# Side-chain changes in a minibinder against a DUF732 protein

The target was a DUF732 domain-containing protein, of which this sequence may be a single domain: MRVTASLATLLILVGCGSSEDENKLTTKDKAYVKVVREEITGVQDMSDEKLVALAITACEVSSSGENFFETIRKISAYNLTESDASYLTGAAFAAYCPENLEKLDQ

Its site was mostly helical, a nonpolar patch bordered by charged residues. The starting design was an 80-residue minibinder that met it with two helices: SKEETLQRYQATAVILETLIENLIAEIARLEADLKAAREAGDNPEEERSLEKKIGTFEDFLRRIRRGLARVQGQIEELLA

Predicted structure:
């Protein structure tokens, strides 16, 4: 069950979560999106929310034990070149899971 | 607002600077490994793998430096 920030953390309920759309992106989310959109032209059709979700996917793949190049291969399945997937994945690590920067090839 | 825009640009620069620091360190490690592999001379597959990894990270670093220069210019313009 989703909860909103502020004071009411618990059970906002149930079937109404419209306030979680892109208007609620954090400054970090917007910075990440700027990093990606300014360098990768192939993501223009992806929403900001999808770009952030893909960054979280990259972090999850890496945290499951995949090295950087294996993570890039999986991210490239989202219709990205290897070069673009590496840029997106590195930006995702720096923005959301910096611990994965220690294992770029380890 | 102007303040929110500045915060966003500064956060963007931090992301890119963090990547640059880590990539420079990783490339240096891979270059040392490649030098050692070439001196040993007994594993050409390892040499090719290291060369490909270095090329990938150098291309990545080039792109990140371009992005950092871009956002630094945007910050300068905003503060002018």
């Amino acid at each position: 069950m989703r909860v909103t920030a502020s004071l009411a953390t618990l059970l906002i309920l149930v079937g109404c979560g419209s306030s979680e759309d892109e208007n609620k992106l954090t400054t970090k989310d917007k910075a990440y999106v700027k990093v990606v959109r300014e360098e990768i032209t192939g993501v223009q059709d992806m929403s900001d929310e999808k770009l952030v979700a893909l960054a979280i996917t990259a972090c999850e793949v890496s945290s499951s034990g995949e090295n950087f190049f294996e993570t890039i291969r999986k991210i490239s399945a989202y219709n990205l070149t290897e070069s673009d997937a590496s840029y997106l994945t590195g930006a995702a690590f720096a923005a959301y899971c910096p611990e994965n920067l220690e294992k770029l090839d380890q | 607002s102007k303040e929110e825009t500045l915060q966003r640009y500064q956060a963007t620069a931090v992301i890119l600077e963090t990547l640059i620091e880590n990539l420079i360190a990783e490339i240096a490690r891979l270059e040392a490994d490649l030098k050692a592999a070439r001196e040993a001379g007994d594993n050409p597959e390892e040499e090719r793998s290291l060369e490909k990894k270095i090329g990938t990270f150098e291309d990545f670093l080039r792109r990140i430096r371009r992005g950092l220069a871009r956002v630094q210019g945007q910050i300068e313009e905003l503060l002018a």

The target's Y32, V35, Y87, G90, A91, A94 and A95 formed much of the patch, with F68, F69, L101 and L104 offering further hydrophobic surface. Its charged residues included K30, K34, E38, E39, D84 and D105. All structures and binding effects were computed, not measured. Each round made one change to the current lead, the best-ranked design up to that point.

## 1. L19->N

Changing L19->N in the binder's first helix ranked far worse, and the starting design remained the current lead. Leucine had rested against target G90, A91 and A94, whereas the variant could not be placed with confidence. Those small residues offer little to a polar amide, so asparagine probably gave up hydrophobic packing with nothing in return.

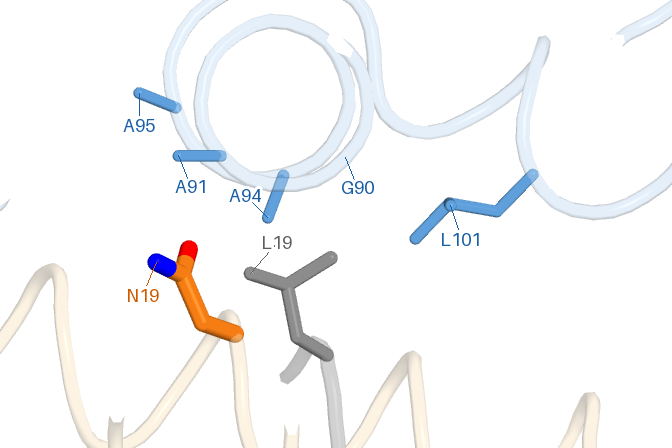
L19->N beside target G90, A91 and A94, with the old side chain in gray, the new one in orange and target residues in blue. These views use one predicted model apiece and draw its polar contacts as dashes; a bond that most other predictions lack is treated as absent in the text.

## 2. I15->F

The first-helix change I15->F was expected to hurt greatly. Isoleucine had nestled among target A31, Y32, V35 and A95, and no reliable binding position emerged with phenylalanine. Both are hydrophobic, which suggests that the ring was the wrong size or shape for the space.

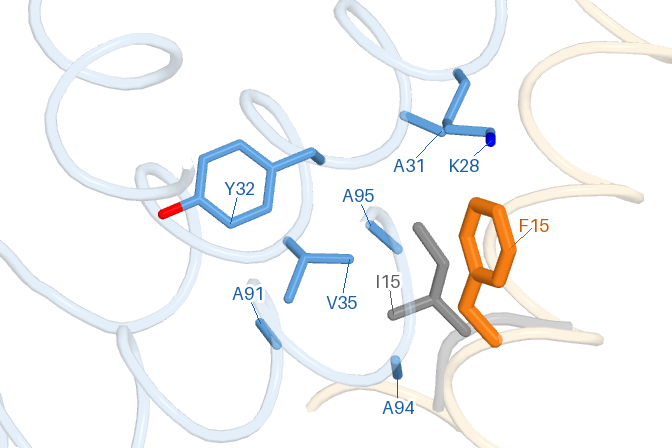
I15->F, overlaid on the earlier design's pose, among target A31, Y32, V35 and A95.

## 3. R29->S

With R29->S in the first helix, the design came out far behind in the prediction. Its placement became uncertain, although the arginine had made no consistent contact with the target. The contacts did not explain this result.

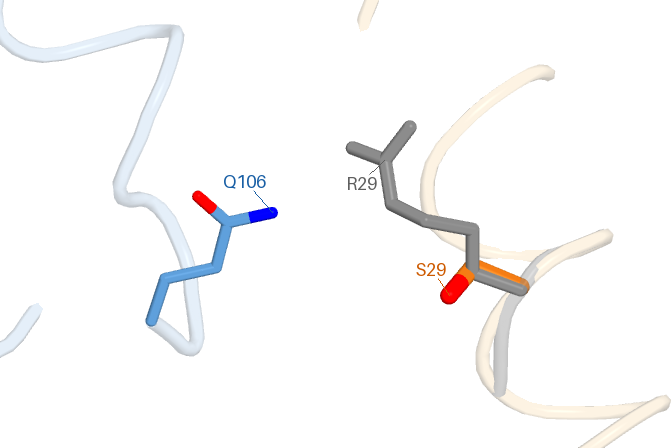
R29->S, overlaid on the earlier design's pose, with target Q106.

## 4. L19->V

The change L19->V also ranked far worse. Leucine's packing against target G90, A91 and A94 gave way to an unresolved interface. Valine is nonpolar but shorter, and its branching suits a helix less well. Together with asparagine, it suggested that this position needed leucine's reach and shape as well as its hydrophobicity.

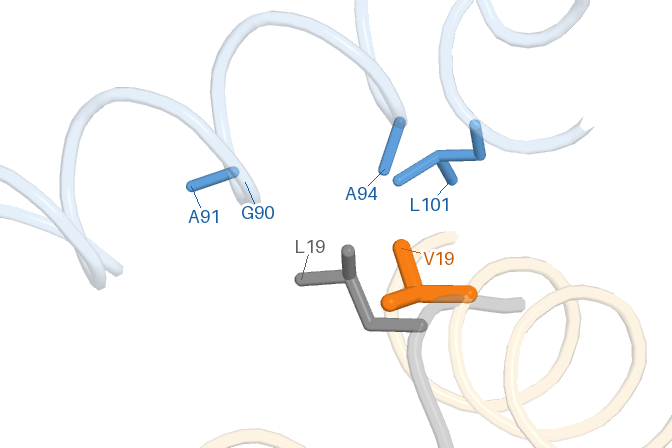
L19->V with target G90, A91, A94 and L101.

## 5. R70->K

In the second helix, R70->K was expected to give a much weaker binder. Arginine had formed salt bridges with target E38 and E39, while lying against E38 and hydrogen-bonding to its backbone. The lysine variant had no dependable pose. Since the charge was preserved, the likely loss was arginine's longer reach and its ability to donate hydrogen bonds in several directions.

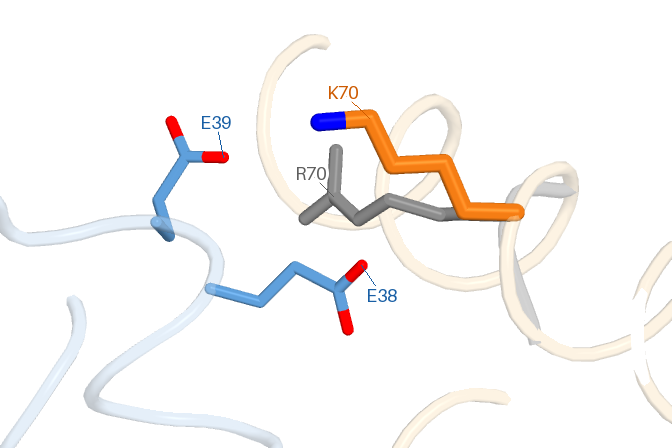
R70->K beside target E38 and E39.

## 6. Y9->F

The first-helix change Y9->F fell far behind in the prediction. Tyrosine had leaned on target K34, and without its hydroxyl the binder's position was in doubt. No hydrogen bond to the target had been seen for that group, so the contacts left the size of the effect unexplained.

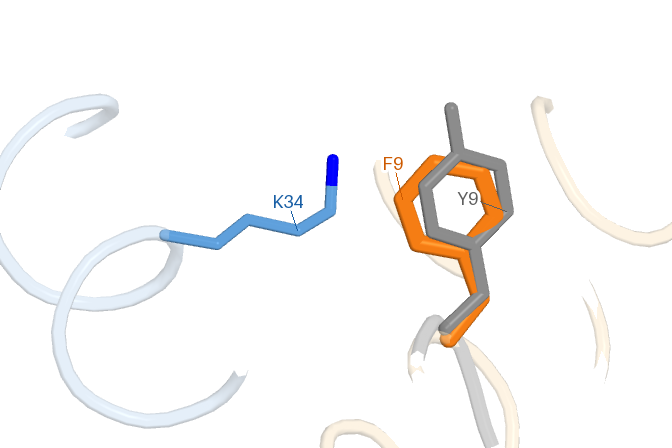
Y9->F, superimposed on the earlier design's pose, beside target K34.

## 7. V71->Y

Changing V71->Y in the second helix was expected to hurt badly. Valine had also touched target K34, but the variant yielded no trustworthy complex. A large aromatic ring may have crowded this edge of the site, where binder Y9, T12 and Q74 already met the same lysine.

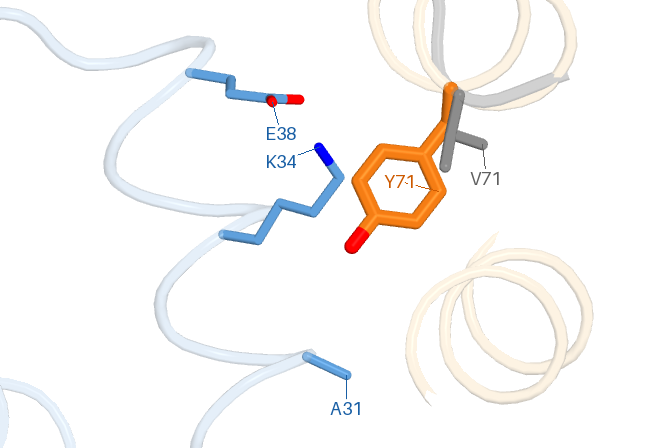
V71->Y, overlaid on the earlier design's pose, with target A31, K34 and E38.

## 8. I64->F

The second-helix change I64->F ranked worse. Phenylalanine kept isoleucine's contact with target Y87 and reached G90, while binder K53 gained a hydrogen bond to the backbone of target D105. However, binder T12 and I15 lost target V35, and binder T18 lost target A94. The added bulk may have eased the first helix away from the surface.

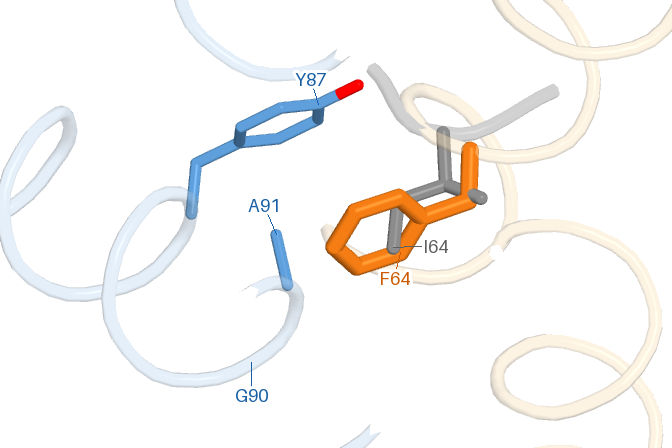
I64->F with target Y87, G90 and A91.

## 9. L23->M

A much weaker binder was expected from L23->M in the first helix. Leucine had only grazed target L104, yet the methionine variant could not be positioned reliably. So slight a contact explained little, though leucine may have supported the binder's own fold.

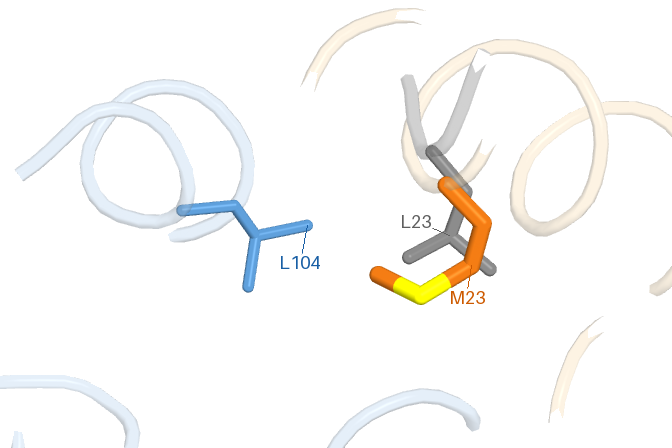
L23->M beside target L104.

## 10. N22->L

The design with N22->L, also in the first helix, ranked far worse. Asparagine had sat against target L101, and the replacement left the binding arrangement uncertain. Leucine would ordinarily suit such a nonpolar neighbour, so this contact gave no clear reason for the drop.

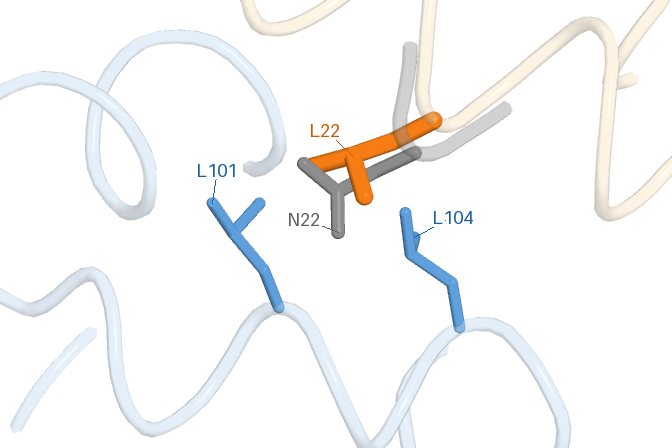
N22->L with target L101 and L104.

## 11. L30->H

Further along the first helix, L30->H came out far behind in the prediction, leaving the starting design as the current lead. Leucine had made only glancing contact with target D105, and no convincing pose was found with histidine. The interface offered no explanation, although histidine's lower preference for helices could have contributed.

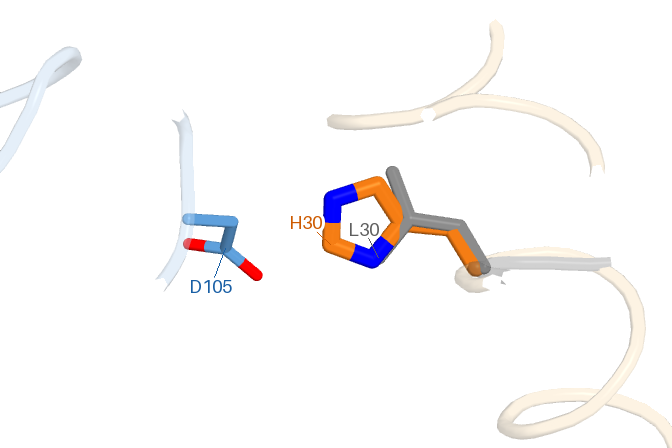
L30->H, superimposed on the earlier design's pose, with target D105.

## 12. R8->I

Early in the first helix, R8->I ranked far better and became the current lead. Both side chains lay against target K30. Arginine had put a positive charge beside that lysine, whereas isoleucine could meet its hydrocarbon stem without repulsion. The gain plausibly came from better chemistry with the same partner.

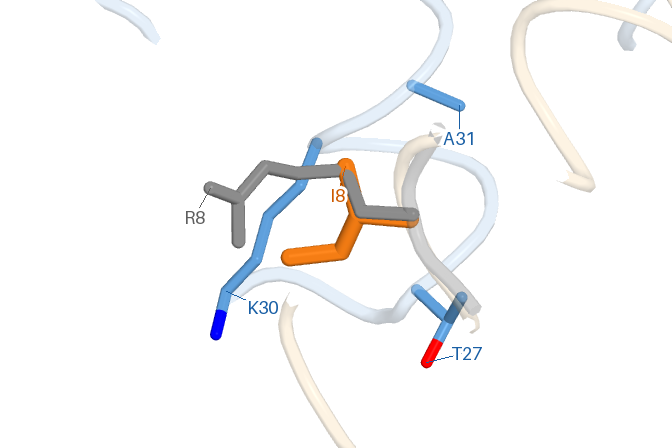
R8->I with target T27, K30 and A31.

## 13. F60->M

The second-helix change F60->M was expected to help, and it joined I8 in the current lead. Phenylalanine had covered target S86, Y87 and G90, while methionine kept S86 and exchanged the others for F68. Elsewhere, binder Q74 lost its hydrogen bond to target E38. A flexible nonpolar chain may have fitted this surface more comfortably than a rigid ring.

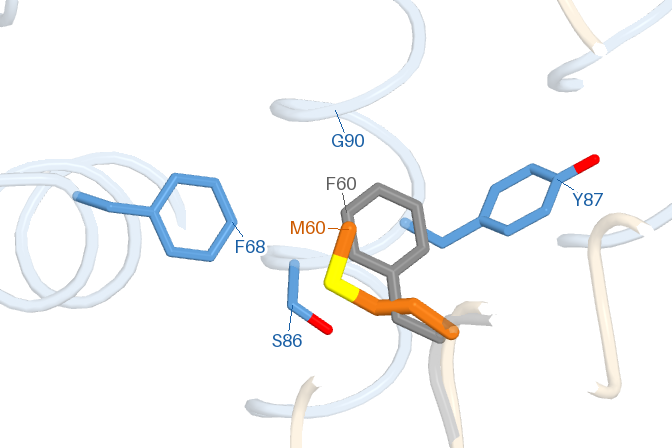
F60->M, with the old binder overlaid on the new pose, among target F68, S86, Y87 and G90.

## 14. A11->R

Adding A11->R to the first helix ranked far worse than the current lead. Alanine had just brushed target T27 and A31. Arginine instead lay against target A94 and P98 and hydrogen-bonded to the A94 backbone, and the binder shifted. Binder I8 gained target A31, but T12 lost target K34, and I15 traded target A31 and Y32 for A94. The long side chain apparently found its partners at the cost of unseating the helix.

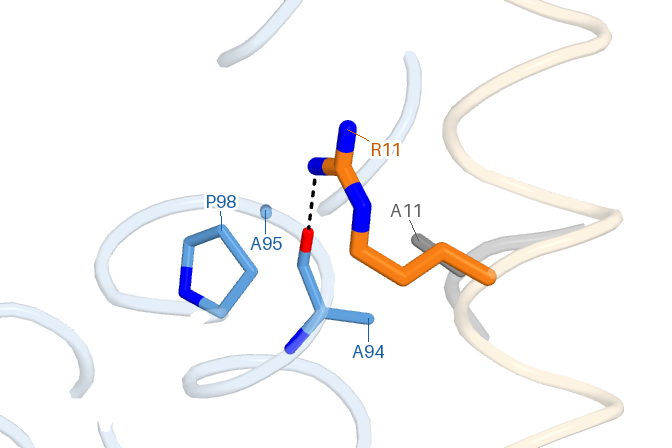
A11->R, with the old binder overlaid on the new pose, beside target A94, A95 and P98.

## 15. L16->F

The first-helix change L16->F was expected to give a much weaker binder. Like leucine, phenylalanine touched target V35, but its neighbours rearranged. Binder I8 reached target A31, and binder T12 hydrogen-bonded to that residue's backbone while losing target K34. Binder I15 lost target Y32 and V35, which suggested that the larger ring displaced useful packing nearby.

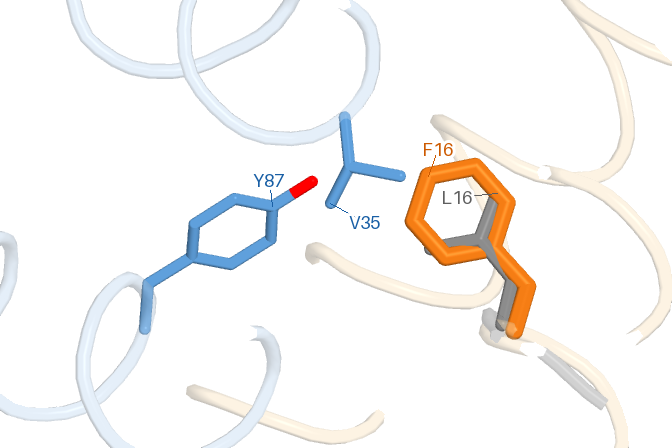
L16->F with target V35 and Y87.

## 16. T18->M

With T18->M in the first helix, the design ranked about the same, and the change was not kept. Methionine retained threonine's contact with target A94 and extended to L101, while binder I15 lost target V35. The gain and the loss may have offset each other.

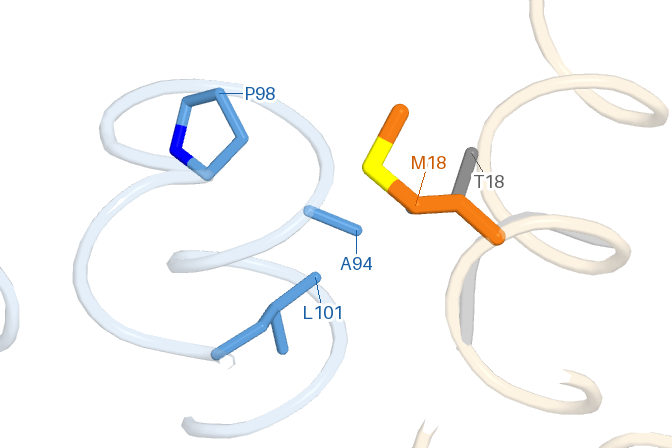
T18->M with target A94, P98 and L101.

## 17. T12->V

The first-helix change T12->V came out roughly level in the prediction, so the current lead stood. In that design threonine touched target K34, and the similarly shaped but nonpolar valine added A31 and V35. Binder I8 also gained target A31, but binder I15 and V71 lost target V35 and K34, respectively. Packing seemed to have been redistributed with no net benefit.

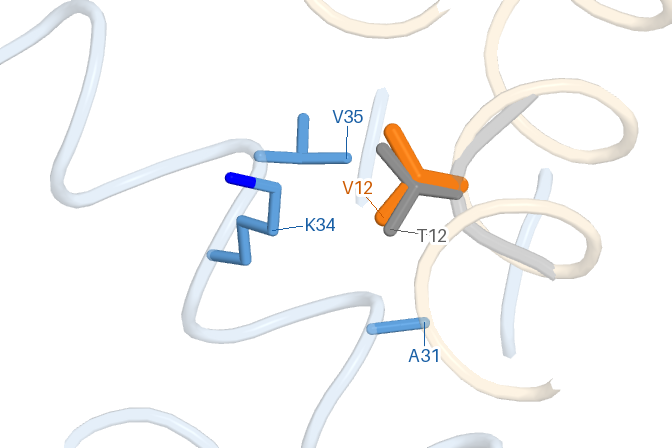
T12->V among target A31, K34 and V35.

## 18. K52->R

In the second helix, K52->R was expected to make little difference and was not carried forward. Lysine had scarcely reached target E82, and arginine made no lasting contact. A neutral result was consistent with preserving the charge at the margin of the interface.

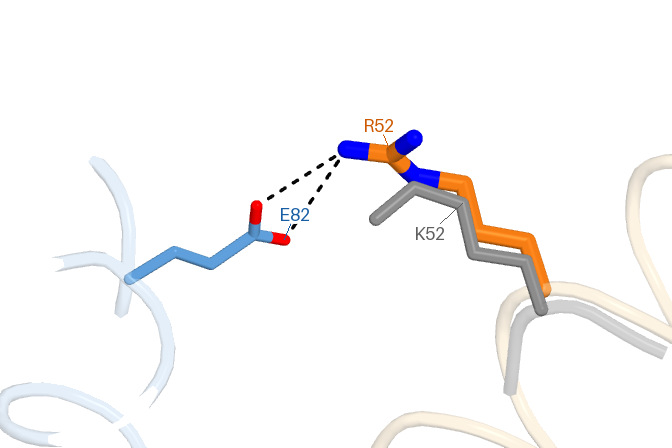
K52->R with target E82.

## 19. I64->A

The second-helix change I64->A came out ahead in the prediction and became the current lead. Isoleucine had pressed against target Y87, which alanine only skimmed. Binder R63 also lost its salt bridge to target E39 and its hydrogen bond to the backbone of target S83, so no added contact explained the gain. With phenylalanine ranking worse here and alanine better, a reasonable inference was that less bulk let the binder settle more easily around Y87.

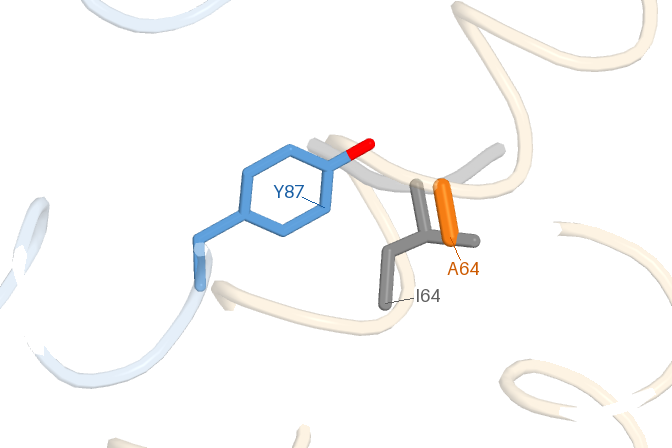
I64->A beside target Y87.

## The resulting design

The best design overall carried R8->I, F60->M and I64->A. It ranked far better than the start, and its interface was predicted with confidence.

Its sequence was: SKEETLQIYQATAVILETLIENLIAEIARLEADLKAAREAGDNPEEERSLEKKIGTFEDMLRRARRGLARVQGQIEELLA

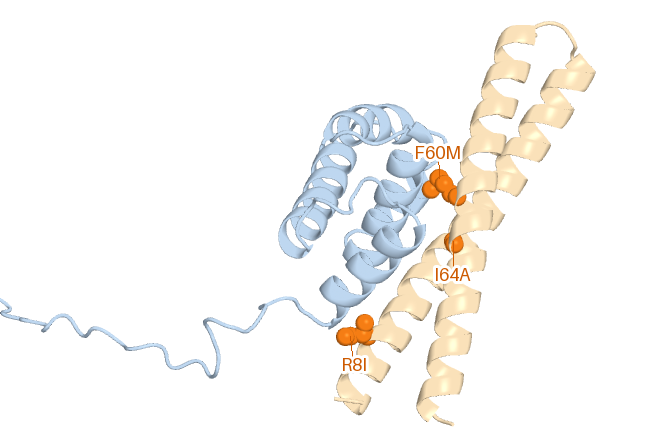
The whole final complex, with the target in pale blue, the binder in pale orange and the side chains that differ from the start as orange spheres.

## What this target wants from a binder

On the first helix, the predictions favored closely fitted aliphatic side chains: I15 among target A31, Y32, V35 and A95, L16 on target V35, and L19 over target G90. Beside target K30, they strongly preferred isoleucine to arginine at binder position 8. More hydrophobic residues at positions 12 and 18 were tolerated without benefit.

On the second helix, they favored flexible methionine at position 60, against target F68 and S86, and a small side chain at position 64. Arginine was preferred at position 70, facing target E38 and E39. Binder F57 covered target F68, F69 and L104, while binder R63 and R66 paired with target D84 and E39, respectively, although these positions were never varied.

The predictions argued against aromatic bulk at binder positions 15, 16, 64 and 71, arginine at 11, and shorter or polar residues at 19. They also favored keeping binder Y9, N22, L23, R29 and L30, where the one replacement tried at each in the starting design ranked far worse for reasons the contacts did not reveal.